Mutating a nanobody against an actinomycete rhodanese domain

The target, a rhodanese domain-containing protein from Actinomycetes: MPDIASVVAQARAGIVRVTADELAARLAAGAWVIDIRPVDRREAAGHIPGAVVVDRLVLEWRLDPTSAHRMRPGPALTDEVYVVCNEGYSSSLAARDLSALGFTRAGDLIDGFDGWRGAGLPVVAEPTRYVR

The starting nanobody (VHH): QVQLVESGGGLVQAGDSLTLSCAASGRTSNIIVVGWFRQHPGKEREFVASIFWSDNSTYYADSVKGRFTISRDDVKNMVYLQMNSLKPEDTAVYYCAALAPIDDDDEYGPKQYWGQGTQVTVSS

The site was largely nonpolar. On the target it took in a helical stretch from Ala24 to Ala29, nearby Trp116, and loops bearing Pro49, Gly50, Pro73, Leu121, Pro122 and Arg129. The nanobody covered it with all three CDRs and with framework residues Phe37 and Phe47. Numbering is sequential along each chain, without an antibody scheme.

All structures and binding changes here were computed, and none was observed experimentally. Each variant was built on and compared with the reference, the best design up to that point.

1. I32Q, in CDR1, made predicted affinity much lower. The binder's Ile32 had rested against the target's Pro49 and Gly50, and with glutamine no reliable complex emerged. A polar amide is probably a poor substitute for hydrocarbon against a proline ring.

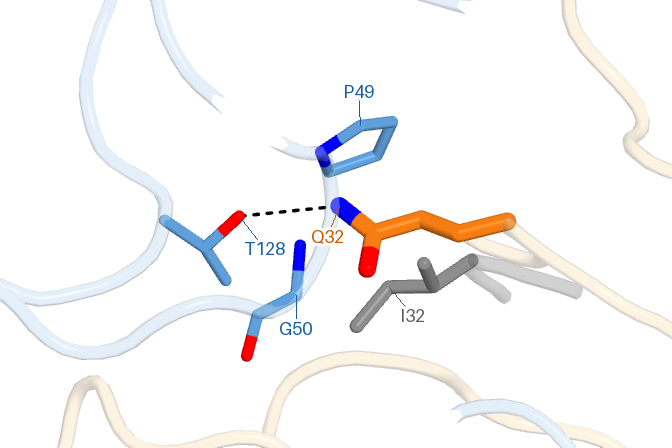
I32Q beside the target's Pro49, Gly50 and Thr128, with the old side chain gray, the new one orange and target residues blue. These views use one predicted model apiece and draw its polar contacts as dashes; a bond that most other predictions lack is treated as absent in the text.

2. P110Y, in CDR3, was predicted to be severely damaging. The binder's Pro110 had contacted the target's Val52, whereas the tyrosine variant could not be placed with confidence. Proline is compact and restrains the backbone, and either property may have been missed.

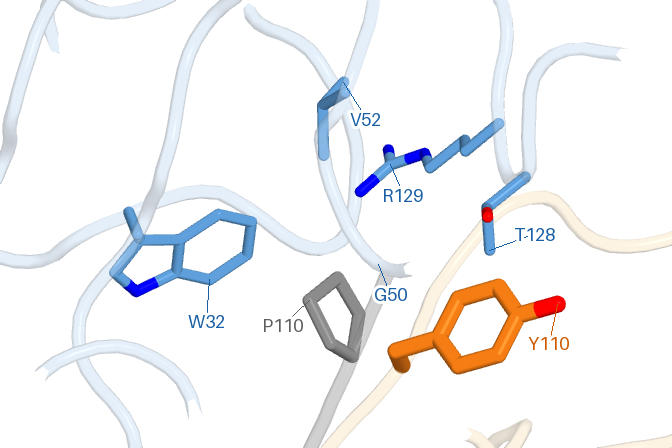
P110Y with the target's Trp32, Gly50, Val52, Thr128 and Arg129.

3. With I32H, predicted affinity again fell far below the reference. The binding mode was too uncertain to say what replaced isoleucine's contacts with the target's Pro49 and Gly50. Histidine and glutamine differ in shape but are both polar, suggesting a need for an aliphatic side chain here.

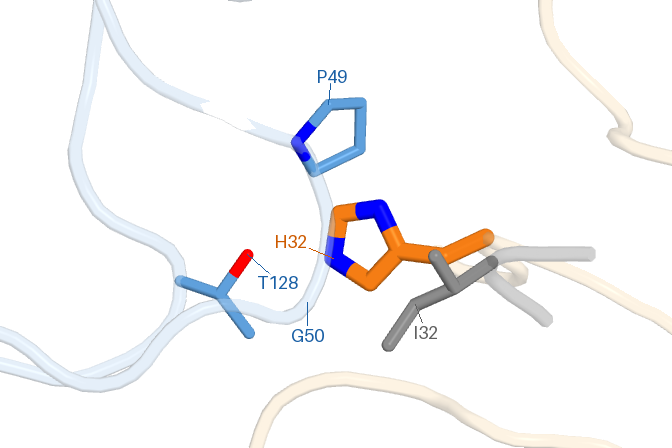
I32H near the target's Pro49, Gly50 and Thr128.

4. G35P, in CDR1, lowered predicted affinity. Glycine had made no consistent contact, and proline reached the target's Ala28. The binder's Tyr108 also picked up the target's Pro73, but its Phe37, Phe52 and Pro110 lost the target's Ala28, Ala24 and Val52, respectively. Forcing a proline into this backbone may have disturbed the wider binding face.

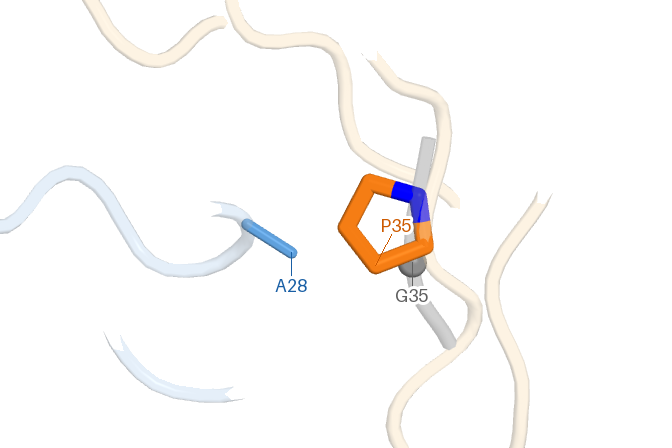
G35P and the target's Ala28.

5. D55F, in CDR2, was predicted to be damaging. Aspartate had only grazed the target's Pro122, while phenylalanine lay against both Pro122 and Val124. The target's Ala24 exchanged the binder's Phe52 for Tyr59, and the binder's Glu107 reached the target's Pro73. Despite the added contact, the CDR2 turn may have been better served by aspartate, which often stabilizes such turns.

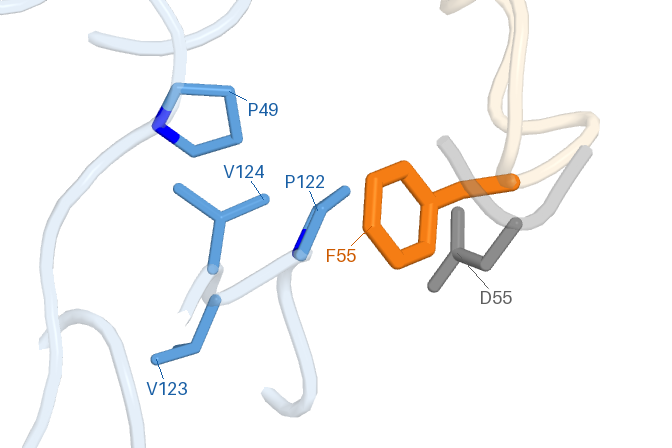
D55F with the target's Pro49, Pro122, Val123 and Val124.

6. P101V, in CDR3, gave much higher predicted affinity and became the reference. Proline and valine both merely brushed the target's Thr128, so the contacts offered no explanation. Removing the ring's constraint may have let CDR3 settle more comfortably.

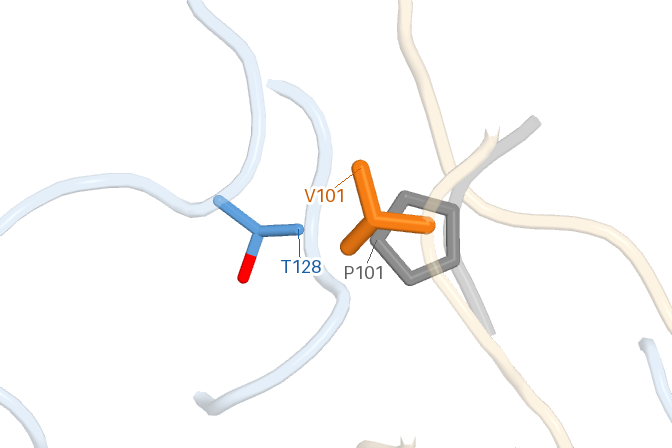
P101V next to the target's Thr128.

7. S54D, in CDR2, was predicted to be strongly damaging. Serine had sat lightly against the target's Pro49, Pro122 and Val124, and aspartate kept only a faint contact with Val124. The binder's Asp55 moved onto the target's Pro122, while its Ile32 lost the target's Gly50. A larger, charged group was probably costly in this nonpolar corner, especially beside another aspartate.

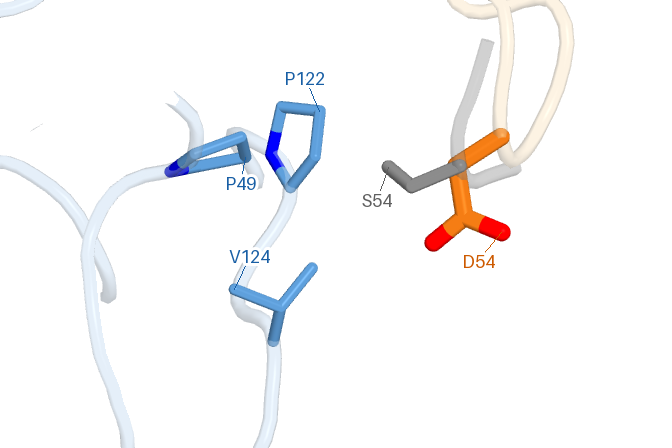
S54D among the target's Pro49, Pro122 and Val124.

8. Predicted affinity dropped sharply with P110E. Where proline had met the target's Val52, glutamate yielded no trustworthy arrangement of the complex. With an aromatic and an acidic replacement faring alike, proline's own shape or rigidity seemed to matter.

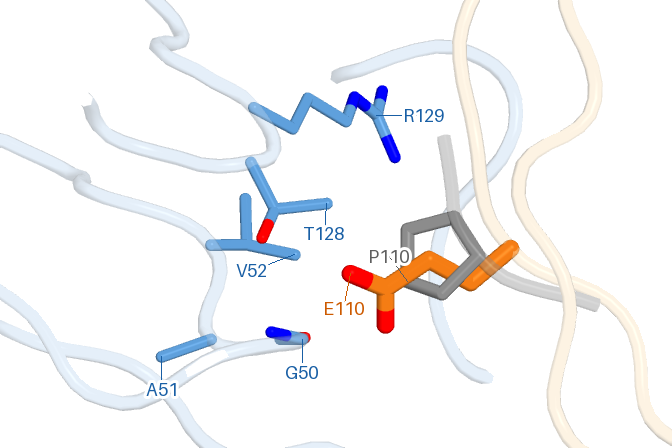
P110E with the target's Gly50, Ala51, Val52, Thr128 and Arg129.

9. Q112L, in CDR3, was predicted to be tolerated, with essentially no change, and was not kept. In the reference, glutamine hydrogen-bonded to the backbone of the target's Ala28 and Gly30 and leaned on Ala29 and Gly30. Leucine preserved the packing without the bonds, and the binder's Pro110 gained the target's Gly50. Those hydrogen bonds apparently brought little net benefit.

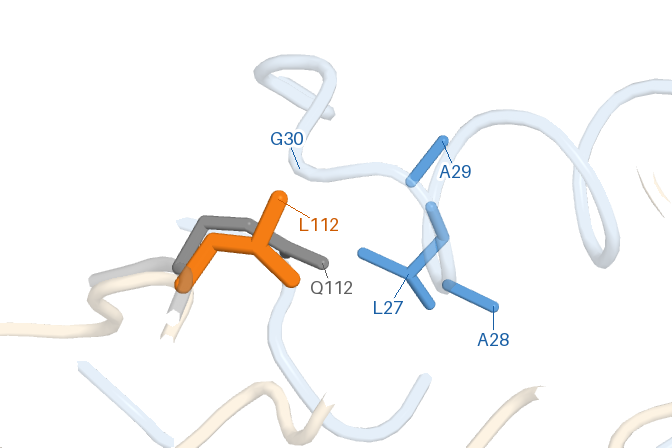
Q112L beside the target's Leu27, Ala28, Ala29 and Gly30.

10. S50F, in CDR2, left predicted affinity far lower. Serine had scarcely reached the target's Ala28, whereas phenylalanine pressed on Ala24, Ala25 and Ala28, and the binder's Phe52 added the target's Trp116. The extra contacts may have reflected crowding, with too little room for a ring between the nanobody and the helix.

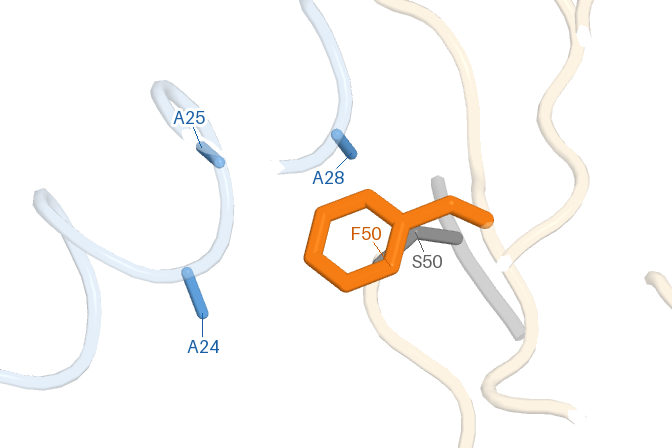
S50F facing the target's Ala24, Ala25 and Ala28.

11. For S54Q, predicted affinity was lower. Glutamine exchanged serine's light contacts with the target's Pro49, Pro122 and Val124 for a hydrogen bond to the backbone of Val123. It cost less than aspartate had, perhaps because it is neutral, but both results pointed to a preference for the small serine.

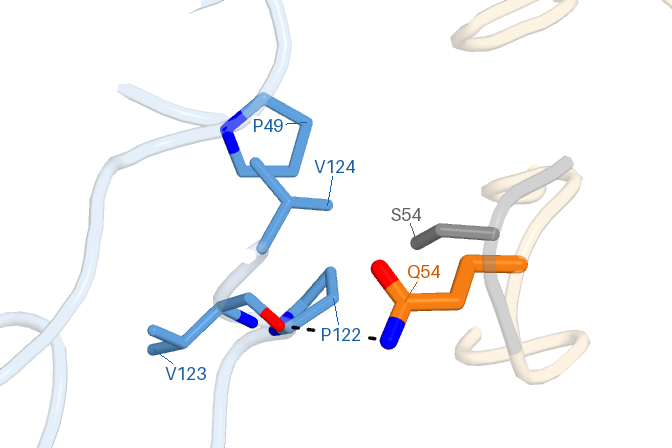
S54Q with the target's Pro49, Pro122, Val123 and Val124.

12. D55I was predicted to be highly damaging. Isoleucine turned aspartate's marginal contact with the target's Pro122 into firm packing. The binder's Ser57 also met that proline, and its Phe52 reached the target's Trp116. As with phenylalanine, hydrophobic contact did not seem to repay the loss of aspartate, and a beta-branched residue may have strained the turn further.

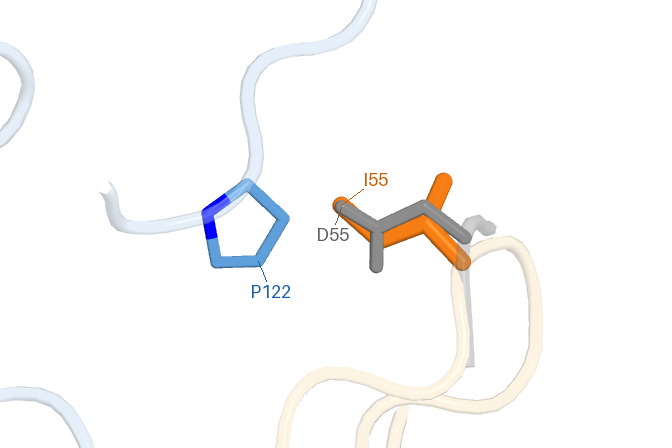
D55I against the target's Pro122.

13. Q112S raised predicted affinity greatly and joined P101V in the reference. Serine gave up glutamine's hydrogen bonds and packing, only skimming the target's Ala28, Ala29 and Gly30. Meanwhile the binder's Val33 reached the target's Leu27, and its framework Trp114 met the target's Ala29. Since the bulkier leucine had made no difference, the likely benefit was a shorter side chain that let the helix end sit closer.

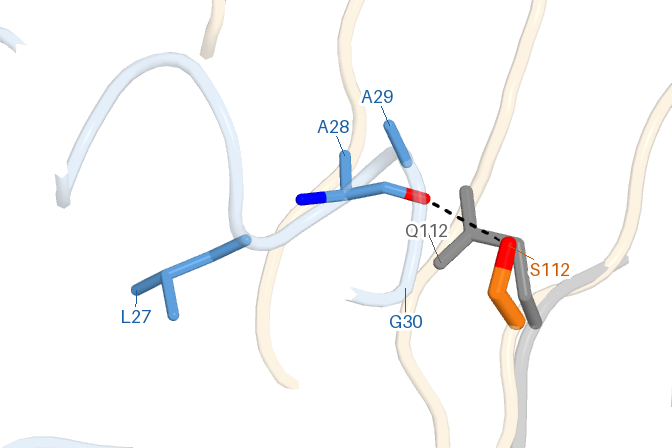
Q112S beside the target's Leu27, Ala28, Ala29 and Gly30.

14. D106L, in CDR3, left predicted affinity about the same and was not carried forward. Neither aspartate nor leucine made lasting contact with the target, which probably explains why exchanging charge for hydrocarbon mattered so little.

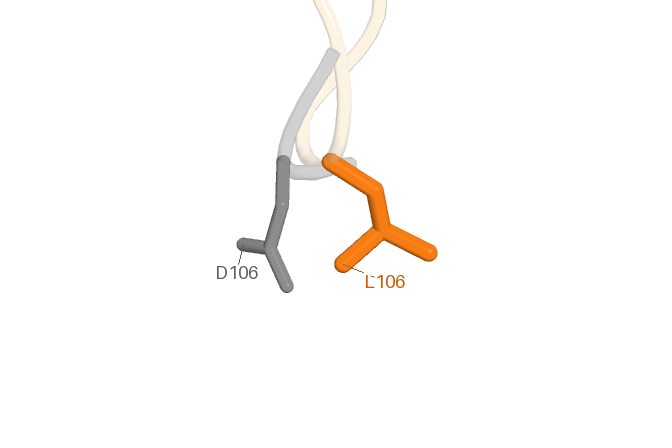
D106L, with no target residue close enough to be drawn.

15. F52W in CDR2 and E107W in CDR3 were together predicted to be advantageous, and both were kept. In the reference, the binder's Phe52 contacted the target's Leu27, Pro49 and Pro122; tryptophan held these and extended to Ala24 and Trp116. The binder's Trp107 retained glutamate's contact with the target's Pro73 and added the target's Trp32. Elsewhere, the binder's Pro110 gained the target's Gly50, and its Val33 lost the target's Leu27. Broad indole rings plausibly suited both nonpolar patches, but neither mutation was tested alone, so the credit could not be divided.

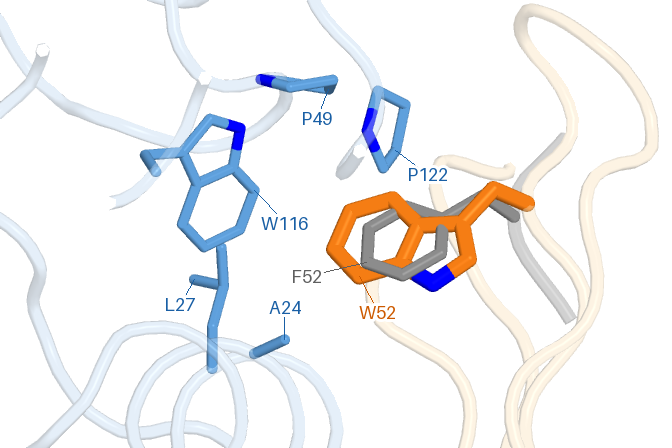
F52W with the target's Ala24, Leu27, Pro49, Trp116 and Pro122.

The best design carried F52W, P101V, E107W and Q112S. Its interface was modelled with confidence, and its predicted affinity was far higher than at the start.

Its sequence: QVQLVESGGGLVQAGDSLTLSCAASGRTSNIIVVGWFRQHPGKEREFVASIWWSDNSTYYADSVKGRFTISRDDVKNMVYLQMNSLKPEDTAVYYCAALAVIDDDDWYGPKSYWGQGTQVTVSS

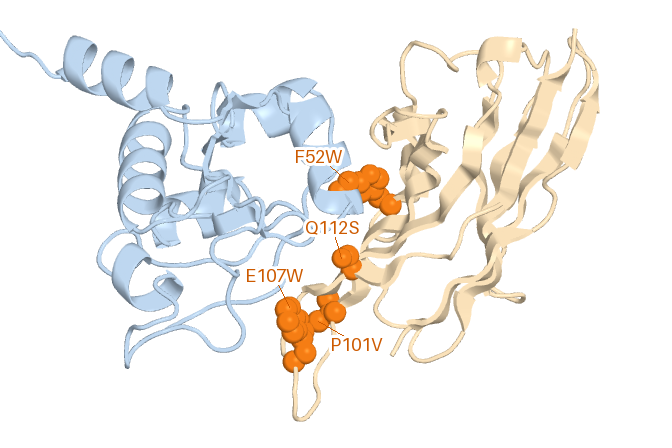
The whole final complex, with the target pale blue, the binder pale orange and side chains that differ from the start as orange spheres.

For this target, the predictions favor a mostly hydrophobic binding face. They support an aliphatic residue at binder position 32 against the target's Pro49 and Gly50, and proline at binder position 110 against the target's Val52. Tryptophans at binder positions 52 and 107 were favored as a pair, the first by the target's Leu27, Trp116 and Pro122, the second by its Trp32 and Pro73. In the final model, the binder's Val33, Phe37, Phe47, Leu99 and Trp114 covered the target's helix. The binder's Tyr59 hydrogen-bonded to the backbone of the target's Gly120, and the backbone of its Tyr108 bonded to the target's Arg129. These supporting residues were never varied.

The predictions also favor small residues at binder positions 35, 50, 54 and 112, aspartate at 55, and valine over proline at 101. They argue against polar replacements at 32, proline at 35, bulk at 50 and hydrophobic residues at 55. Added contacts alone were a poor guide, since several variants that gained them were predicted to bind more weakly.